Side-chain preferences of a minibinder against Nostocales UbiE

A tyrosine on an exposed strand lies at the heart of this site on UbiE, the ubiquinone/menaquinone biosynthesis C-methylase from Nostocales. Its ring offers a flat surface for packing and its hydroxyl a partner for hydrogen bonds, and a 63-residue minibinder meets it with both a strand and a helix. All structures here are generated by a model, and all effects on binding are predicted from them rather than measured.

Target sequence: MSYASSDHWNQFFTKLKNTSTDLDWGNQWTKVHLPFLNAAKVKTVLDLGCGTGNDVLRLVQQGFTVTGLDFSDEAVRQGREKSEKLGLDAQFVVADMAKPLPFNKATFDAVMSNVAIHMFSDRITRELFKEIRRIIRPNGLFVFHVNSTEDVLVRAERHPPMREIEPNYFLERHGQTMHFFSQEYLLDLLSDWKNVELKHYEILHEQTGKLFKRVWWGKAIQPD

Starting design: MATYRVRLTMNPGSADERVADVLVVMPELSDDEEDDEENEAIFMALAALAILKFKDLVARGEF

Modelled complex:
């Protein structure tokens, strides 16, 4: 059973709807990724773990054909509502990433996923990466963010207790599972891809030295 | 207002490894557990801003 199906995520997205503030932080990542999409002549994009669809809608406004996938039916409902209000033609799908993705081989020019694919065991993570590769066209683009193994202590301090179920795969006190990725693990997952690029981000408070987050950004190309 | 250091390590462990530090000034991030998901969104924005600032530095020949 996937914790991604829990009422926690539906309650989280309900709370976001009820706030007067919509933090548009995702627009910055659209700016980062847009040159890669254009250089690869991308037309069709999947946002894997799209939440309420802000990135989906921004990319549709840039002229891409975009599908958003999320496990939360409330998040998808909010995304569809926003799309209708803006007169945008975005597609949204409710699906569980721990299962085979509901798309044909080579459907997308690019798959994007921001901090949405690091909740699974080693076995399910490997199956998901194979599915992502399957649904991307030859020479298509994959970009993603996942938690770093160097972030385990920071996460454990904020979310005690954390119980390690298997290497780098933890159960948190609220029932959420979390998988932390080493460079070696990422390179193994991406071993069948070409032009792999990895960037490691570390964010800390300059004055106190307090560490806030360590995360991976990855980019890879589906081979011919 | 606080200053956050975003350290980018590109191609870690390879001959092409490069490290860049970008400083971002913004309001203090909350330590409250109930704000963890909002903090995650803010963290992602900080990382994106650091990349955009880094690309600007490279374009000006400062890196």
């Amino acid at each position: 059973m996937s914790y991604a199906s829990s009422d926690h995520w539906n309650q989280f997205f309900t709370k976001l709807k009820n706030t007067s503030t919509d933090l548009d932080w995702g627009n910055q990542w659209t700016k980062v990724h847009l040159p890669f999409l254009n250089a690869a002549k991308v037309k069709t994009v999947l946002d894997l773990g799209c939440g309420t669809g802000n990135d989906v809608l921004r990319l549709v406004q840039q002229g891409f054909t975009v599908t958003g996938l999320d496990f939360s039916d409330e998040a998808v409902r909010q995304g569809r509502e926003k799309s209708e209000k803006l007169g945008l033609d975005a597609q949204f799908v409710v699906a569980d990433m721990a299962k085979p993705l509901p798309f044909n081989k080579a459907t997308f020019d690019a798959v994007m996923s921001n901090v949405a694919i690091h909740m699974f065991s080693d076995r399910i993570t490997r199956e998901l990466f194979k599915e992502i590769r399957r649904i991307i066209r030859p020479n298509g683009l994959f970009v993603f963010h996942v938690n770093s193994t160097e972030d385990v202590l920071v996460r454990a301090e904020r979310h005690p207790p954390m119980r390690e179920i298997e290497p780098n795969y933890f159960l948190e006190r609220h029932g959420q599972t979390m998988h932390f990725f080493s460079q070696e693990y990422l390179l193994d997952l991406l071993s069948d891809w070409k032009n792999v690029e990895l960037k490691h981000y570390e964010i800390l408070h300059e004055q106190t030295g307090k560490l806030f987050k360590r995360v991976w950004w990855g980019k890879a190309i589906q081979p011919d | 207002m606080a200053t956050y250091r975003v350290r980018l390590t590109m191609n870690p462990g390879s001959a092409d490894e490069r490290v860049a530090d970008v400083l971002v000034v913004m309001p203090e991030l909350s330590d409250d557990e109930e704000d963890d998901e909002e903090n995650e969104a803010i963290f992602m924005a900080l990382a994106a801003l650091a990349i955009l600032k880094f690309k600007d530095l490279v374009a000006r020949g400062e890196f």

The binder's first strand and the loop after it pair through backbone hydrogen bonds with target residues L198 to E206, a stretch that includes the tyrosine, Y201. The binder's helix lies against target W25, W29, Y201 and I203, while acidic residues near the start of that helix reach target R158, R173 and K213. Each variant is made from, and compared with, the best design so far, called the working design. Substitutions always refer to the binder.

Combining N11M with A41Y leaves predicted binding about the same. M11 keeps the backbone hydrogen bond to target L198 and adds contact with E197. Where A41 only grazes target W25, the tyrosine reaches W9 and F13. The binder also shifts, and the added contact brings no clear advantage, so neither substitution is kept.

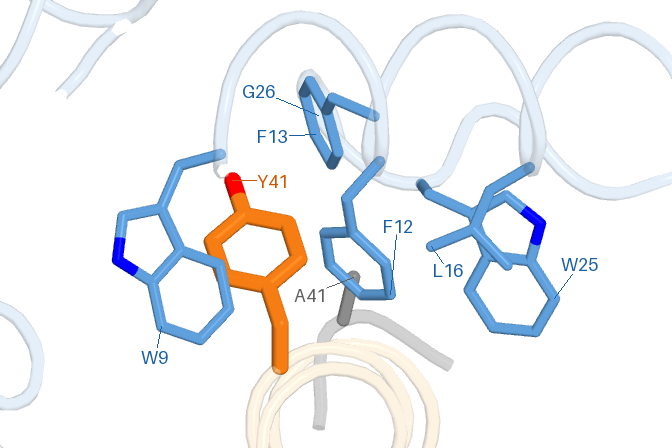
A41Y, with the old side chain in gray, the new one in orange, and target residues including W9, F13 and W25 in blue. Throughout, dashed lines are the polar contacts of just the one model drawn; the text counts only contacts that most of the models share.

With L46W and A47Y, the model again finds little difference. Position 46 gives up its contact with target I203, and position 47 moves from target Y201 to W29 and H145 as the binder settles differently. The larger rings may simply trade one set of contacts for another, and the working design stands.

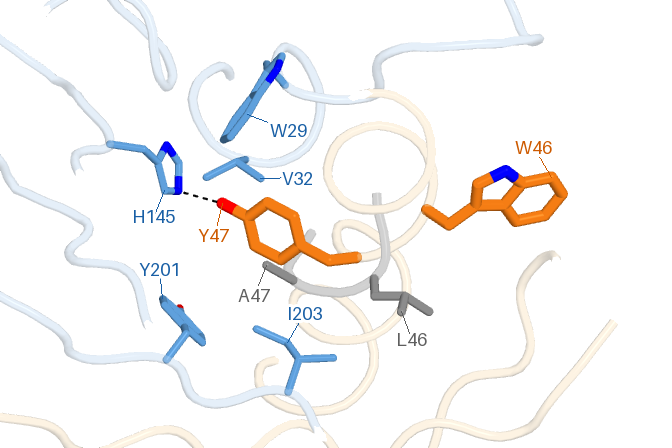
L46W and A47Y with target W29, V32, H145, Y201 and I203.

A45N, made alone, is predicted to be neutral and is not retained. Alanine and asparagine both rest against target W25, which suggests that this helix position tolerates a small polar group without profiting from it.

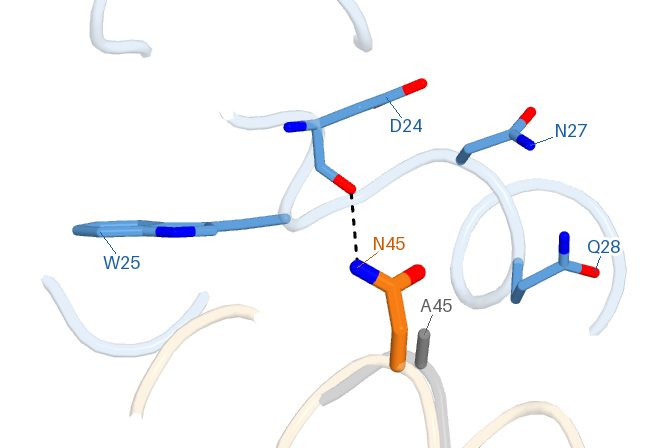
A45N beside target D24, W25, N27 and Q28.

The pair D36E and E38D produces no appreciable predicted change. The longer E36 keeps the salt bridge to target R158 and still touches H159, but no longer hydrogen-bonds to it. In a shifted pose, position 38 exchanges target L23 for H8. Both charges are conserved, which may explain the tolerance, and the pair is set aside.

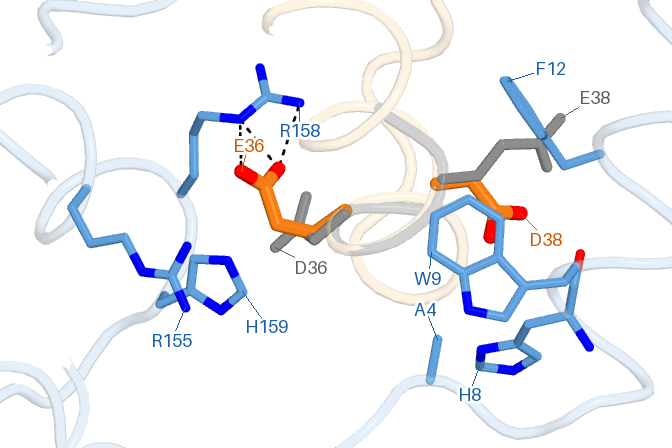
D36E and E38D near target H8, R155, R158 and H159, with the old binder overlaid on the new pose.

F43L together with I51H gives a predicted gain. Leucine keeps the phenylalanine's contacts with target I203 and K213 and touches F212 in place of V215. Histidine, like the isoleucine before it, lies against target V32 and Y201, but it also hydrogen-bonds to K199 and Y201. A polar ring plausibly suits this border between nonpolar surface and polar side-chain tips, although the two substitutions cannot be credited separately. Both enter the working design.

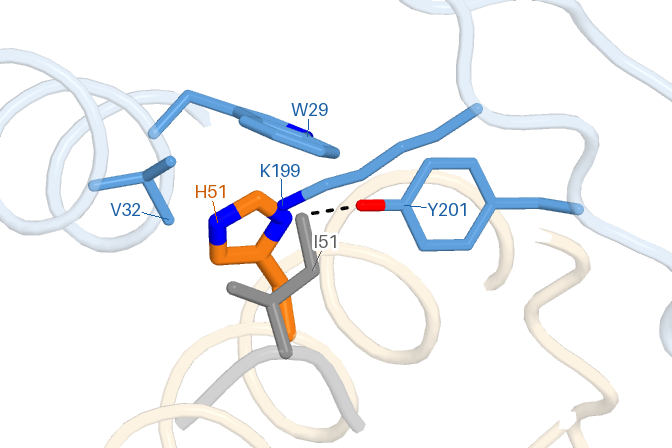
I51H among target W29, V32, K199 and Y201.

A variant carrying D32W and H51I is less likely to bind, by the model. W32 reaches target R158 and F212 from a loop position that had no stable contact. I51 still touches target V32 and Y201 but cannot form the histidine's hydrogen bonds. The result fits a role for those bonds, though the tryptophan may share the blame, since the binder moves and its E33 loses a salt bridge to target R173. D32 and H51 stay.

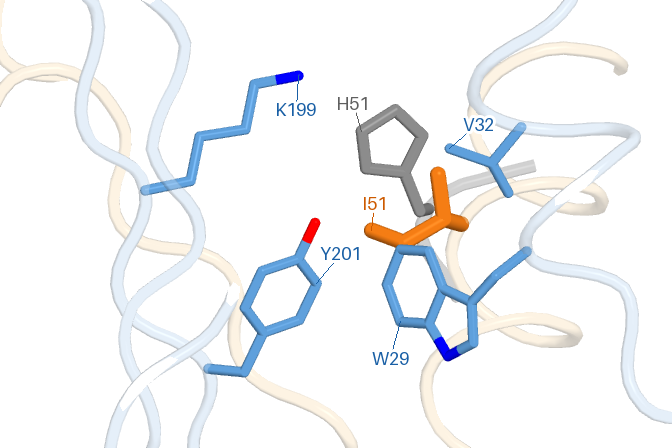
H51I among target W29, V32, K199 and Y201.

On its own, L46V yields a predicted gain and is carried forward. Both side chains contact target I203, so the visible differences lie elsewhere. Binder M26 and P27 now meet target W25 and binder L23 meets target E206, while the first strand loses some packing against target L204 and H205. One inference is that a more compact nonpolar residue lets the binder seat better while still covering I203.

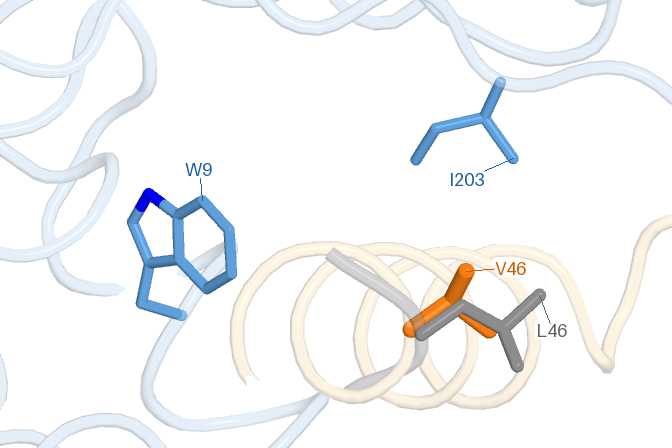
L46V with target W9 and I203.

M26A makes little difference to predicted binding. Shortening this residue in the binder's second strand removes its contact with target W25, so that contact alone is unlikely to account for the preceding gain. The working design keeps methionine.

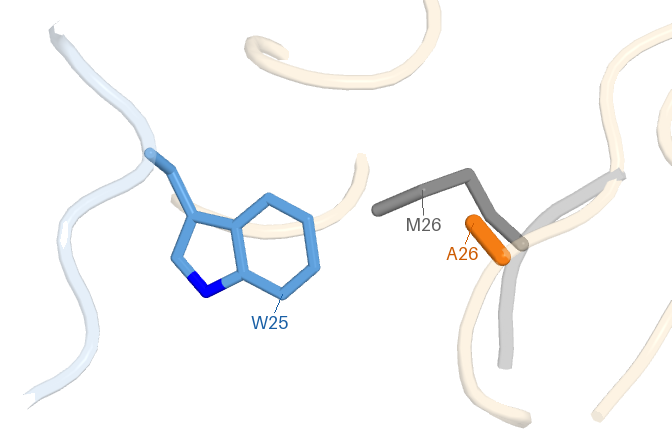
M26A beside target W25.

Pairing M26I with E33Q brings a predicted loss. I26 retains contact with target W25 and adds F12, while binder P27 moves from W25 to F12. In this comparison E33 only brushes target H174, and Q33 makes equally faint contact around target R158 and R173. Removing a negative charge near arginines could be costly, but the contacts do not settle the cause. The variant is dropped.

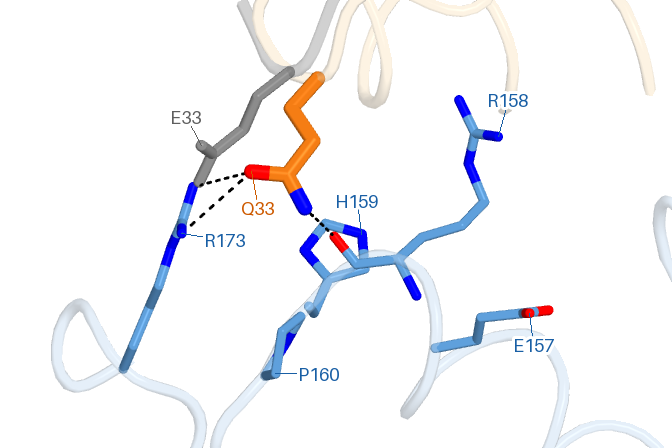
E33Q near target E157, R158, P160 and R173, with the old binder overlaid on the new pose.

R5E with L43V also makes binding less likely in the model. E5 preserves the backbone hydrogen bond to target L204, but replaces a salt bridge to E206 with a meeting of like charges. V43 still touches target K213 but falls short of I203 and F212. Either charge repulsion or thinner packing could explain the loss, and neither substitution is adopted.

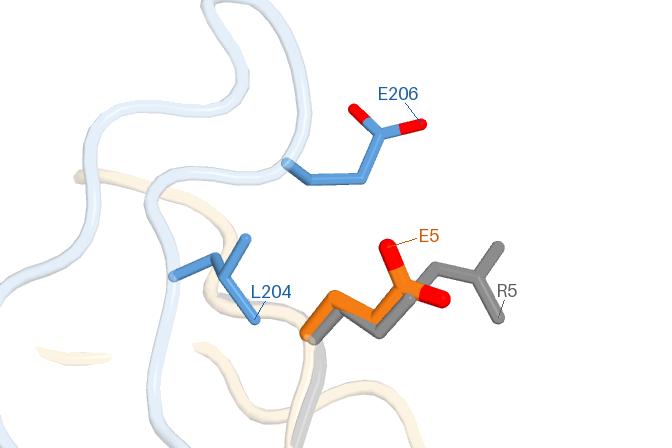
R5E with target L204 and E206.

For A2L, the prediction is essentially unchanged. Leucine lies against target H205 and F212, whereas alanine scarcely reaches H205. Extra packing at this end of the strand appears to add little, and A2 remains.

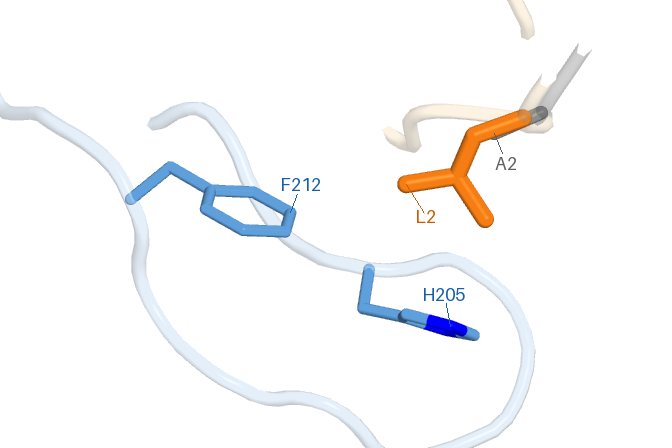
A2L beside target H205 and F212.

The variant with L8V and F63I is more likely to bind, by the model, and becomes the working design. V8 keeps the contact with target Y201 and adds K199. Nearby, binder V6 gains target Y201, and binder M10 and N11 gain target E197. Valine's preference for strands may help these segments fit together. Position 63 has no lasting target contact before or after, but an indirect contribution cannot be excluded.

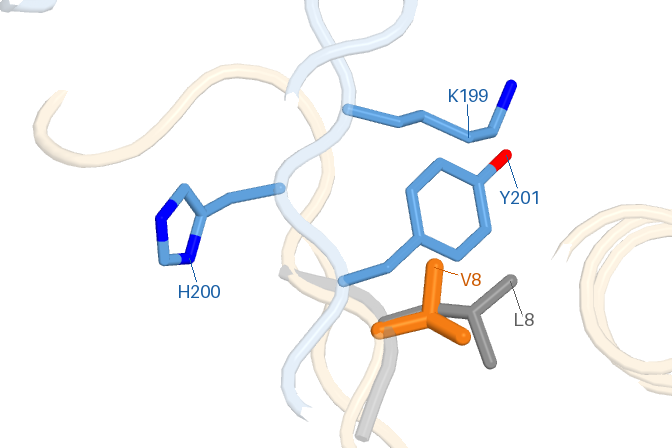
L8V with target K199, H200 and Y201.

E33D and E34H together leave the prediction level and are not kept. Here E33 forms a salt bridge with target R173, which the shorter aspartate hardly reaches, and position 34 loses a marginal contact with target K15. That particular bridge seems dispensable, at least while position 33 stays acidic.

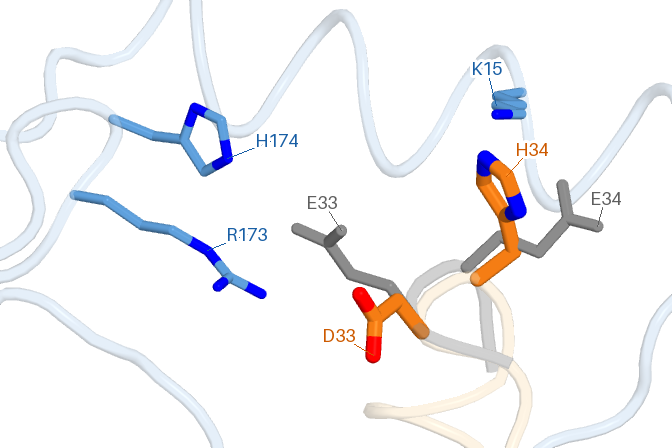
E33D and E34H with target K15, R173 and H174.

A2V registers as neither a predicted gain nor a loss. Valine, like alanine, only skims target H205, consistent with a peripheral role for this position. The working design is unchanged.

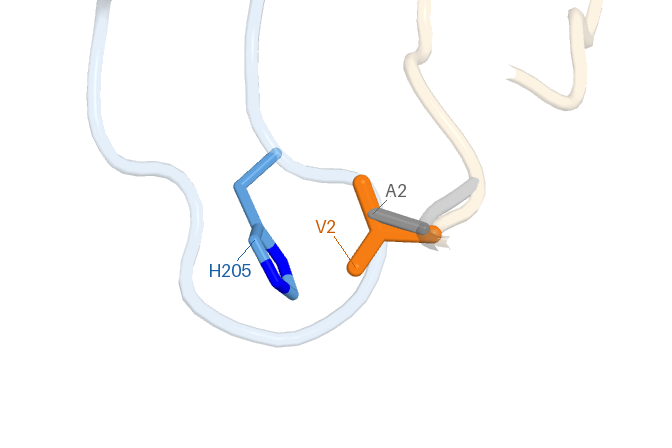
A2V beside target H205.

Introducing E38K and L49G has no clear effect on predicted binding. K38 keeps the contact with target L23 and extends to T21 and W25, while glycine gives up the leucine's contact with target Q28. Both positions may be tolerant, or their effects may cancel. Neither change is carried forward.

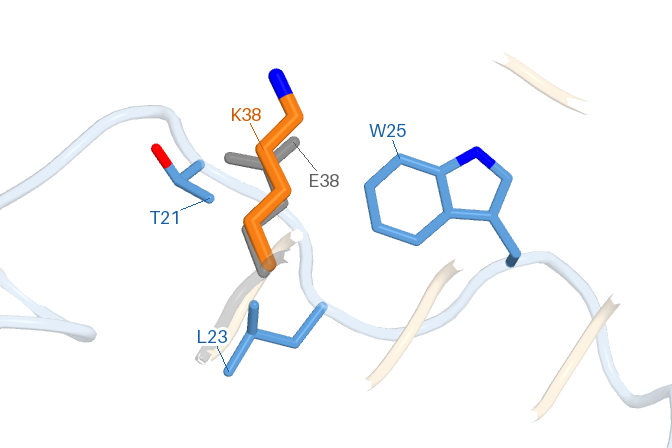
E38K with target T21, L23 and W25.

L29A combined with V46N produces a large predicted loss. A29 no longer reaches target F212, N46 loses hold of target I203, and binder M10 and N11 lose their packing against target E197. Since the earlier W46 variant also lacks the I203 contact from this position without a net penalty, that absence is probably not the whole explanation. A polar amide beside nonpolar surface, the missing leucine at 29, or both may be responsible. The variant is rejected.

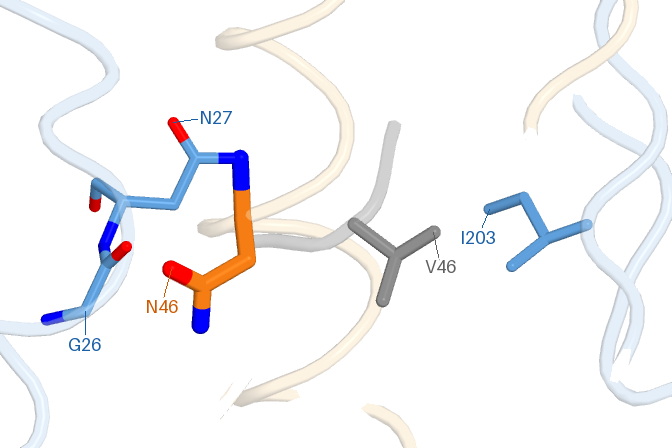
V46N with target G26, N27 and I203.

The best design overall carries L8V, F43L, L46V, I51H and F63I. It shows a large predicted gain over the start, and its interface is modelled with confidence.

Final design: MATYRVRVTMNPGSADERVADVLVVMPELSDDEEDDEENEAILMAVAALAHLKFKDLVARGEI

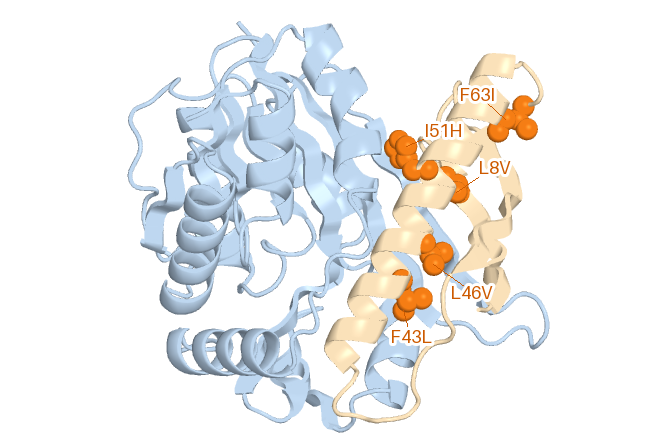
The final complex, with the target in pale blue, the binder in pale orange and the side chains that differ from the start as orange spheres.

Taken together, the predictions favor a binder that pairs its backbone along target L198 to E206 and covers the adjoining surface with nonpolar side chains of moderate size. Valine at binder position 46, against target I203, has the most direct support. Valine at 8, against target K199 and Y201, and leucine at 43, against target I203, F212 and K213, are favored within paired changes. So is histidine at 51, which offers target Y201 both packing and a hydrogen bond. The best design also retains L29 against target F212, M44 against target W29, R5 opposite target E206, and acidic residues facing the target's basic patch.

The predicted losses come from paired substitutions, so their warnings are tentative: avoid shortening the leucines at 29 and 43, placing a polar amide at 46, removing hydrogen bonding at 51, reversing the charge at 5 or neutralizing it at 33. Added bulk at positions 2, 41 and 47 brings no evident benefit in the variants tried. By the model, this target rewards a close fit around Y201 and I203 more than it rewards larger side chains.